# An antibody Fv against a DUF1617 family protein

The target is a DUF1617 family protein from Carnobacterium maltaromaticum.

Target sequence: MKIYILNKDLGNCSNFLFDIKLKKEESRAKSKLMKLINRKHEEYVADIKALTKEYAELDEAGNPIPLNETMYKVTENMSIECQNEVNKLGKEVAIIEGGEYVNQFKTIKTVLENYDEEMEGFKAEAYDVLLDAFEEAKIK

Starting Fv, numbered sequentially along each chain: VH: QVQLVQSGPEVKKPGTSMKISCKASGFDLIDYNLQWVRQARGQRLEWIGWIDFISGSTNYAQKFQERVTITRDMSTSTAYMELSSLRSEDTAVYYCAAMYGILRSLDYWGQGTLVTVSS VL: DIQMTQSPSSLSASVGDRVTITCRASQSISAGLNWYQQKPGRAPKLLIYAANNLQSGVPSRFSGSGSGTDFTLTISSLQPEDFATYYCQQSYNLPYTFGQGTKLEIK

A model of the two together, with the target as the first chain:
Amino acid sequence: MKIYILNKDLGNCSNFLFDIKLKKEESRAKSKLMKLINRKHEEYVADIKALTKEYAELDEAGNPIPLNETMYKVTENMSIECQNEVNKLGKEVAIIEGGEYVNQFKTIKTVLENYDEEMEGFKAEAYDVLLDAFEEAKIK
Amino acid sequence: QVQLVQSGPEVKKPGTSMKISCKASGFDLIDYNLQWVRQARGQRLEWIGWIDFISGSTNYAQKFQERVTITRDMSTSTAYMELSSLRSEDTAVYYCAAMYGILRSLDYWGQGTLVTVSS
Amino acid sequence: DIQMTQSPSSLSASVGDRVTITCRASQSISAGLNWYQQKPGRAPKLLIYAANNLQSGVPSRFSGSGSGTDFTLTISSLQPEDFATYYCQQSYNLPYTFGQGTKLEIK
């Protein structure tokens, strides 16, 4: 069983799940799903870093100059082109494979279907993304 | 979309410390560093420092290096800036801002926090 | 530190005027220059990034030019909402530094 989430939505979905207060089996199911989402988010972060390295300003020794832990300092004349590539990466789909965690995925789908707390802004957006992903996966 | 909401105004005595919070409401700040900038009345904007939200690594302007500490709490998407040994010339509006890393522009700004240092 | 010098420090203009504000860096910053608008009691707002790129949602009457040490912000036809203080900022090297500002007032 697989769910599909855009790279740019992974962090928001993980944060929404983190904020939900659950007990026992539901909390464990949440943690499994979050672990899988966070692994894909780490891959996305690493891919952004690799992209910015391709456009990086070089020091006097010819080494790429870091900006921070997740990016290199992109040269000014290439920054728009680099941003376009990062935007394309964010629109790519991450495949979240449940594997042996099918029951945990079904548990979280039910939690989302029954979630009745007031939502706005980024919480509402993350909720919609997650629910749509489970509905498209056609989980029994 | 990213929103930055800062803690409320403070009045402090010289020699004490202040600590301002900045909560981000757009959970994925991967493309952004959180920066701190201040503006005294009638003065230019002055960069204080930044924090890499993922690693927690910081960079401070030399002027503030001995007195500033910038931290973050990833679970609440909140950054903090603490300035110690306050003086009257530290009276200013303090802003947090998100710098878009690839373009290195300050795209989103908090509402500002007035800190007044007086005896 | 890279010093940023704006000219003029203040300017009076009428609605419909073409306005030019300049910014000079103490050393080359390539295209690493941003322009901000600030109204009283408000946080700055990004107008132009990387010297000449218009931020989304900013009116097309704003434009930026320059590279190296000399940069210009132009407002082609001044509107009532454009009366504010304008700052340049270099984002080329730490510490990032701002110009002293240009206050644009109604004539």

Nothing here has been assayed; all structures and effects on binding are model predictions.

## CDR-H1

The first candidate carries H:D28P (H: and L: mark the binder's heavy and light chains; target residues have no prefix), and its predicted association with the target is favored over the starting design's. The starting Fv cannot be placed reliably, whereas H:Pro28 now rests against Asn12. Proline removes a charge and restricts the backbone, either of which might help the loop settle. This becomes the template.

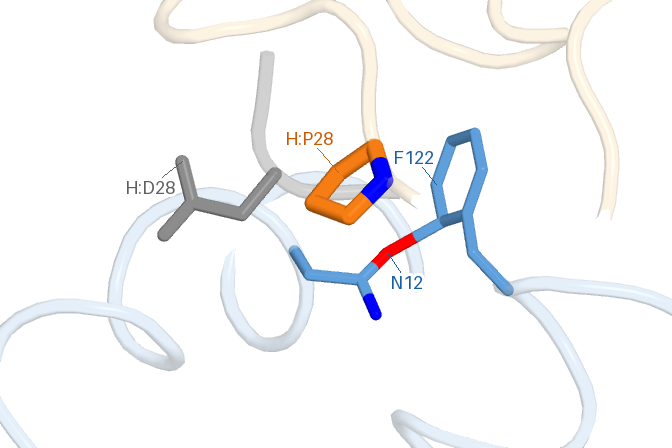
H:D28P near Asn12 and Phe122, with the old binder laid onto the new pose, the old side chain gray, the new one orange and target residues blue. The close-ups each come from a single predicted structure, whose polar contacts are dashed; a bond that most other predictions lack is treated as absent in the text.

## CDR-H3 and its neighbors

With H:I102V, H:R104G, L:Y92F and L:Y96L in place, predicted binding is far weaker than for the template, and no dependable pose emerges. In the template, H:Ile102 nestles among Thr52, Val74, Ser79, Cys82, Gln83 and Val86, while H:Arg104 engages Lys73, Val74 and Glu76. In CDR-L3, L:Tyr92 hydrogen-bonds to Glu57 and, through its backbone, to Lys73; L:Tyr96 grazes Leu67. All four side chains shrink or lose a polar group, so the blame cannot be apportioned.

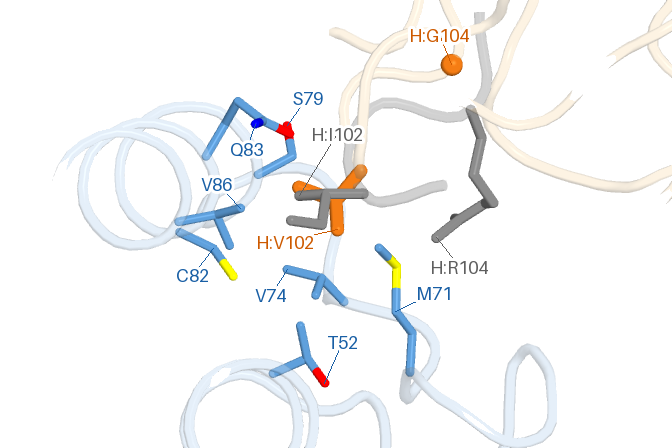
H:I102V and H:R104G, with target residues including Thr52, Val74, Cys82 and Val86.

The predicted verdict on H:L103Q is greatly reduced binding. H:Leu103 lies against Ser79, Ile80 and Gln83, and with glutamine the pose becomes uncertain. A polar amide is probably a poor cover for this partly hydrophobic patch.

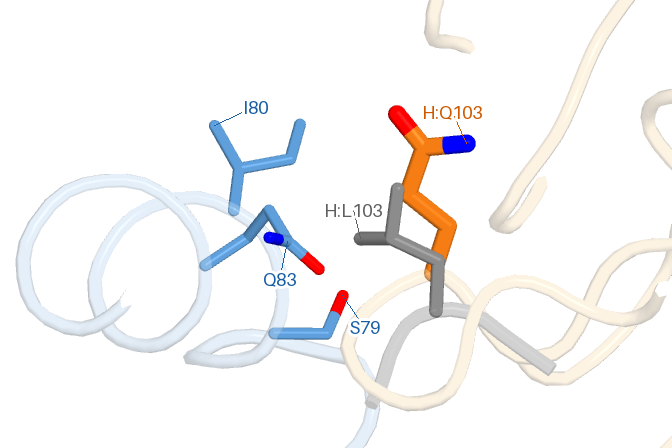
H:L103Q laid onto the template's pose, beside Ser79, Ile80 and Gln83.

As far as modelled binding goes, H:R104S is highly detrimental. The arginine runs along Lys73, hydrogen-bonds to the Val74 backbone and forms a salt bridge with Glu76. Serine has neither the reach nor the charge for this, which likely explains why the Fv no longer docks convincingly.

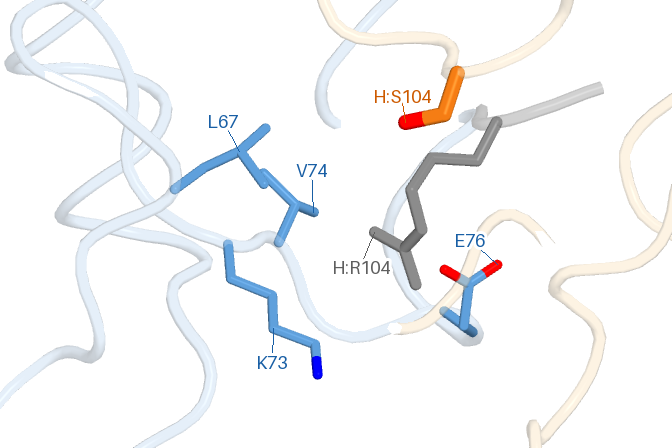
H:R104S, with Leu67, Lys73, Val74 and Glu76.

## CDR-H2 and the light-chain loops

H:D52L is predicted to destabilize the complex severely. H:Asp52, in CDR-H2, sits against Asn68 and hydrogen-bonds to Thr70. Leucine is similar in shape but cannot accept that bond, and it yields no reliable pose, suggesting that this target loop needs a polar partner.

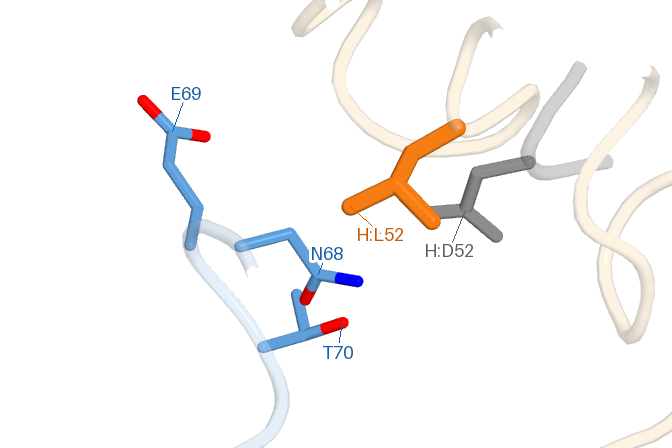
H:D52L, with Asn68, Glu69 and Thr70.

For the candidate combining H:D52L, H:I54S, H:Y100H and H:G101V, predicted association is strongly disfavored relative to the template, with no settled pose. In the template, H:Ile54 leans on Thr70, H:Tyr100 covers Gln83 and Val86, and H:Gly101 skims Leu67 and Met71. H:D52L is damaging enough alone, so we learn little about the other three.

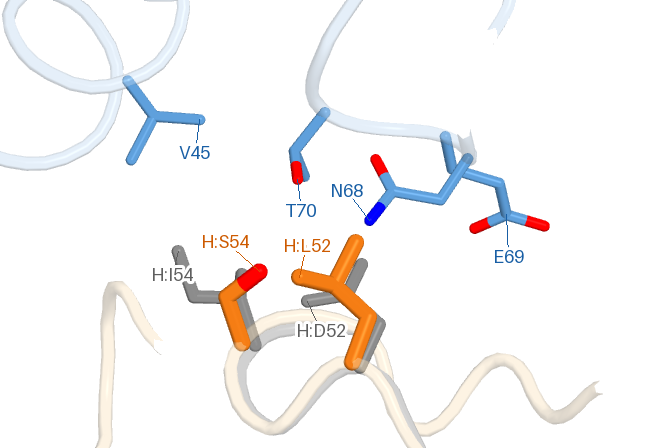
H:D52L and H:I54S laid onto the template's pose, near Val45, Asn68, Glu69 and Thr70.

With H:G101V, H:R104G, L:N52D and L:Y92F, computed binding is weaker than for the template. The Fv adopts a different pose, in which H:Val101 just brushes Met71 and H:Gly104 keeps none of the arginine's contacts. L:Phe92 lies on Leu67 and Asn68, giving up the bonds to Glu57 and Lys73. CDR-L2 position 52, previously out of contact, gains a salt bridge to Lys73 but brings its negative charge close to Glu57. The new contacts apparently do not repay the lost ones.

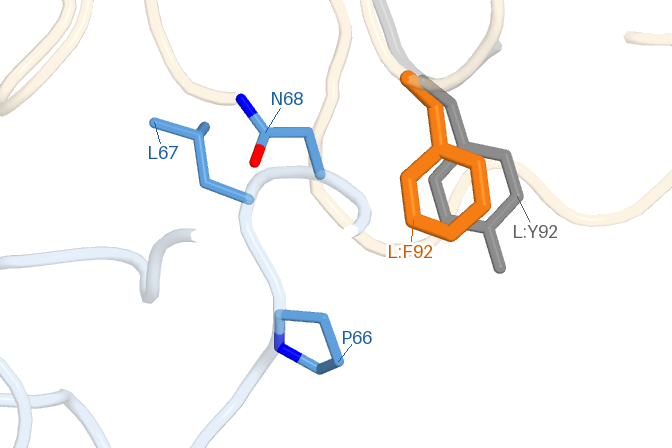
L:Y92F near Pro66, Leu67 and Asn68, with the old binder laid onto the new pose.

The computed verdict on L:G32H is sharply reduced binding. L:Gly32, in CDR-L1, makes only glancing contact with Glu76, and the histidine variant cannot be placed with confidence. There may simply be no room for a ring.

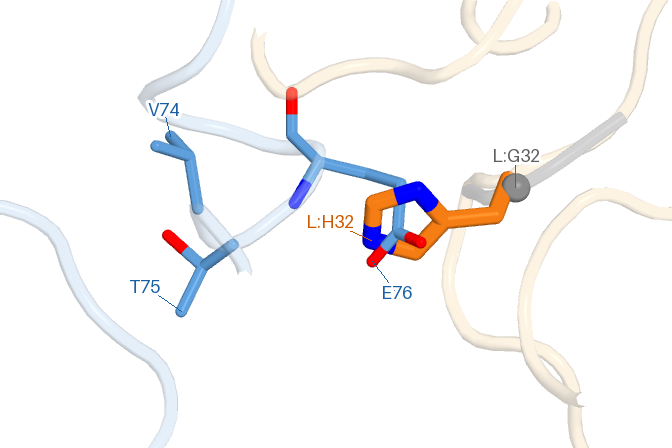
L:G32H laid onto the template's pose, beside Val74, Thr75 and Glu76.

## The heavy-chain face around Gln83

For predicted binding, the set H:I30Q, H:W50E, H:Y100A and H:I102H is very detrimental, leaving the pose unresolved. It replaces side chains that pack in the template: H:Ile30 on Gly11, H:Trp50 on Leu67, H:Tyr100 on Gln83 and Val86, and H:Ile102 in its pocket. Losing so much hydrophobic surface is a plausible cause, though no edit can be singled out.

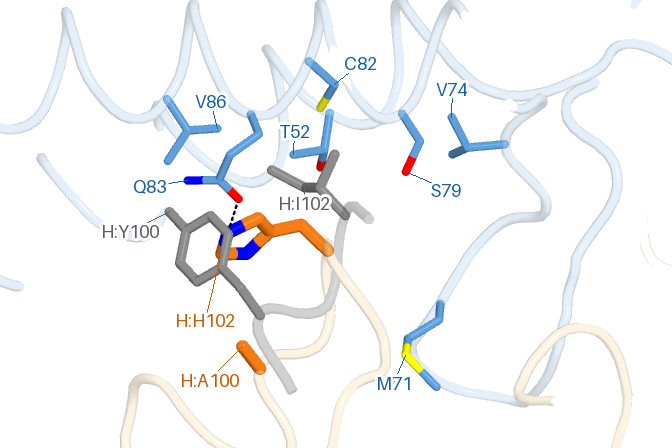
H:I102H and H:Y100A, with target residues including Val74, Cys82, Gln83 and Val86.

H:Y100N stabilizes the modelled complex. The tyrosine's packing against Gln83 and Val86 gives way to a hydrogen bond from H:Asn100 to Gln83. A compact amide that can both donate and accept seems to suit the glutamine better than an aromatic ring does. This candidate becomes the template.

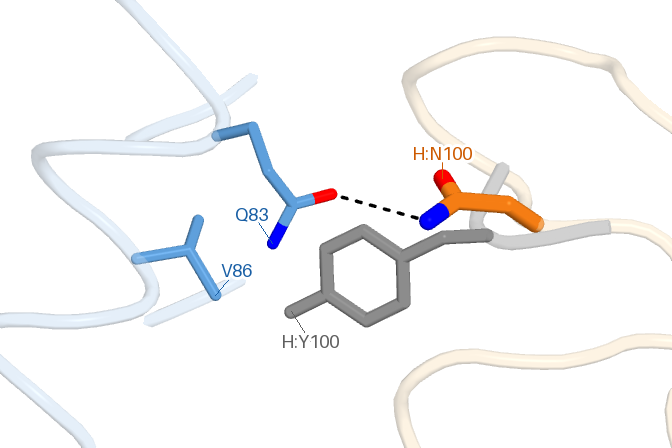
H:Y100N, with Gln83 and Val86.

## The rim near Phe122 and the loops near Glu76

For the candidate carrying H:G26W, H:D52T, H:S57R and L:S91H, association is predicted to be heavily disfavored. In CDR-H1, H:Trp26 packs against Phe122 and Lys123, where glycine only skimmed Phe122. H:Arg57 turns a faint contact into a salt bridge with Glu69, and L:His91 grazes Glu76 as serine did. H:Thr52 still meets Asn68 but loses the hydrogen bond to Thr70. That loss echoes H:D52L and may outweigh the gains, although it is not isolated here.

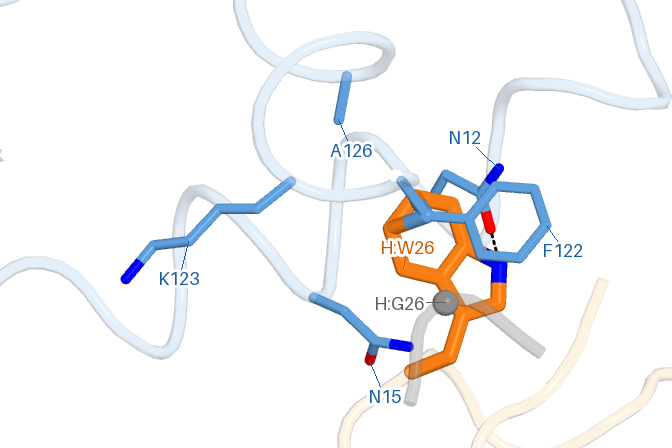
H:G26W, with Asn12, Asn15, Phe122, Lys123 and Ala126.

With H:G26M in place, predicted binding is about the same as for the template. Methionine makes fuller contact with Phe122 than glycine did, and L:Ser30 picks up Glu76 elsewhere. The extra packing brings no evident benefit, so the template stays.

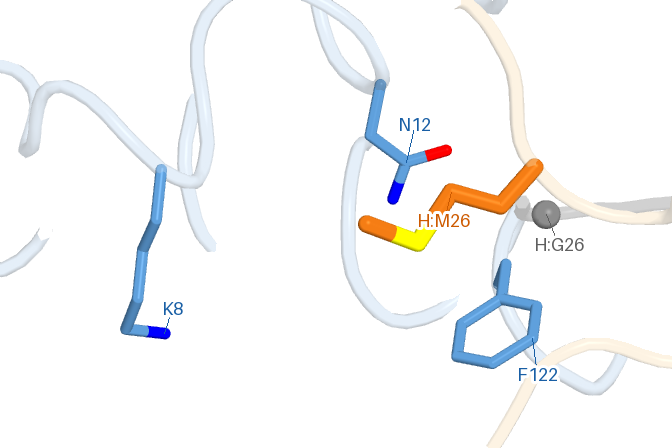
H:G26M, with Lys8, Asn12 and Phe122.

The model's verdict on L:G32Y is much reduced binding. Like histidine, tyrosine in place of the glycine beside Glu76 leaves no trustworthy pose. Two chemically different rings giving the same result point toward crowding.

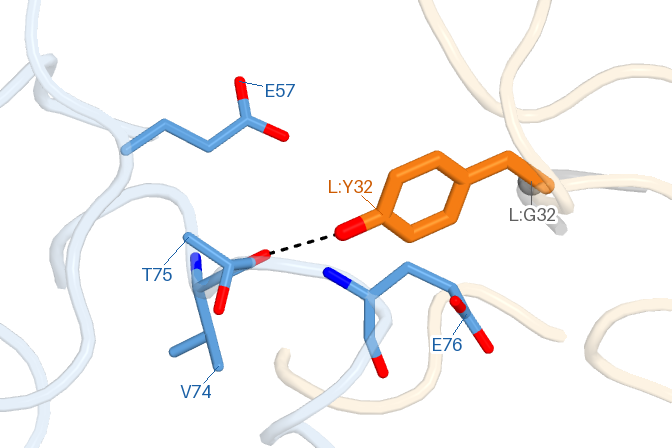
L:G32Y, with Glu57, Val74, Thr75 and Glu76.

Together, H:G26L, H:D31V, H:L103N and H:R104M are markedly detrimental to computed binding. H:Leu26 makes no lasting contact, while H:Val31 packs on Ile48, which aspartate only grazed. H:Asn103 loses Ile80 and scarcely reaches Ser79 and Gln83, and H:Met104 lies on Leu67 with the arginine's polar bonds gone. H:Ser57 gains a hydrogen bond to Glu69, but the contacts of H:Trp50 with Leu67, H:Ile102 with Thr52 and L:Asn93 with Lys73 disappear. Given the earlier single edits, positions 103 and 104 are the likeliest causes.

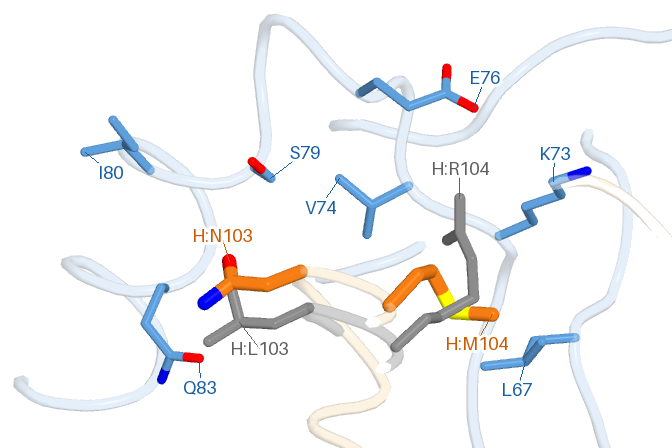
H:R104M and H:L103N, with target residues including Leu67, Lys73, Glu76 and Ile80.

H:N100D is expected to destabilize the complex greatly. Asparagine hydrogen-bonds to Gln83, whereas aspartate, nearly identical in shape, gives no credible pose. Since uncharged tyrosine also supports a pose, the cost may lie chiefly in bringing a negative charge into the interface.

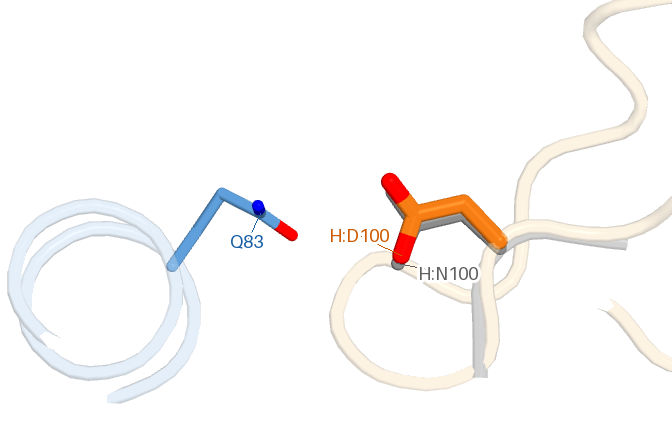
H:N100D, with Gln83.

For the candidate with H:G26M, H:L29I, H:D107E and L:N52S, predicted association is favored over the template. H:Met26 now rests on Gly121, where the glycine had skimmed Phe122; the other three positions make no lasting target contact before or after. H:Ser25 gains a backbone-to-backbone hydrogen bond with Phe122 and L:Tyr92 adds packing on Glu57, while H:Leu103 loses Ile80. H:G26M is neutral alone, so the gain may be an indirect adjustment of the loops, and the contacts do not reveal which edit drives it. All four are kept.

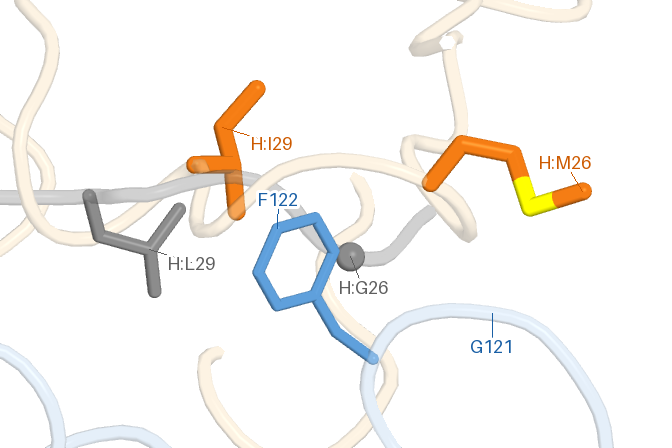
H:G26M and H:L29I, with Gly121 and Phe122, the old binder laid onto the new pose.

## The complex as a whole

That last candidate is the best overall, carrying H:G26M, H:D28P, H:L29I, H:Y100N, H:D107E and L:N52S. It has a confidently modelled interface and is predicted to bind far better than the starting Fv.

Final sequence: VH: QVQLVQSGPEVKKPGTSMKISCKASMFPIIDYNLQWVRQARGQRLEWIGWIDFISGSTNYAQKFQERVTITRDMSTSTAYMELSSLRSEDTAVYYCAAMNGILRSLEYWGQGTLVTVSS VL: DIQMTQSPSSLSASVGDRVTITCRASQSISAGLNWYQQKPGRAPKLLIYAASNLQSGVPSRFSGSGSGTDFTLTISSLQPEDFATYYCQQSYNLPYTFGQGTKLEIK

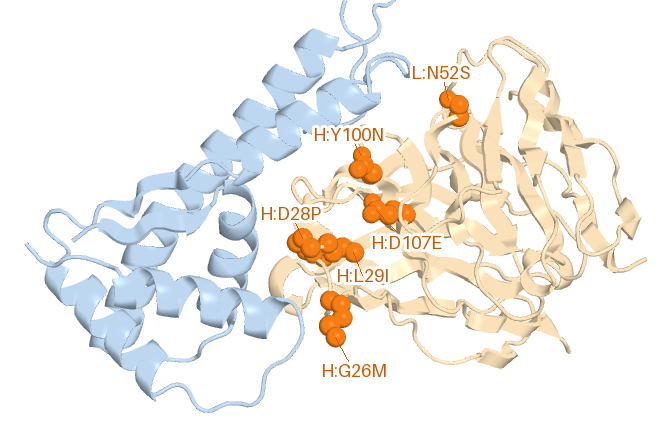
The final complex, with the target pale blue, the binder pale orange and side chains that differ from the start as orange spheres.

## What the target asks of a binder

The predictions favor an interface centered on CDR-H3: a neutral amide at H:100 for Gln83, hydrophobic leucine at H:103 by Ser79, and arginine at H:104 to reach both the Val74 backbone and Glu76. H:Ile102 has the most extensive packing, in the pocket lined by Thr52, Met71, Val74, Cys82 and Val86, although it is never edited alone.

Around that center, they favor aspartate at H:52 near Thr70, glycine at L:32 near Glu76, and proline at H:28, which ends up against Phe122. H:Trp50 on Leu67, H:Ile54 on Val45 and Thr70, and the hydrogen bonds from L:Tyr92 and L:Asn93 to the Glu57 and Lys73 patch also support the modelled pose, without being tested individually.

They disfavor negative charge at H:100, polar side chains at H:103, loss of the arginine at H:104, leucine at H:52 and rings at L:32. Added contacts alone are a poor guide, since several candidates gain packing or a salt bridge with no gain in predicted binding.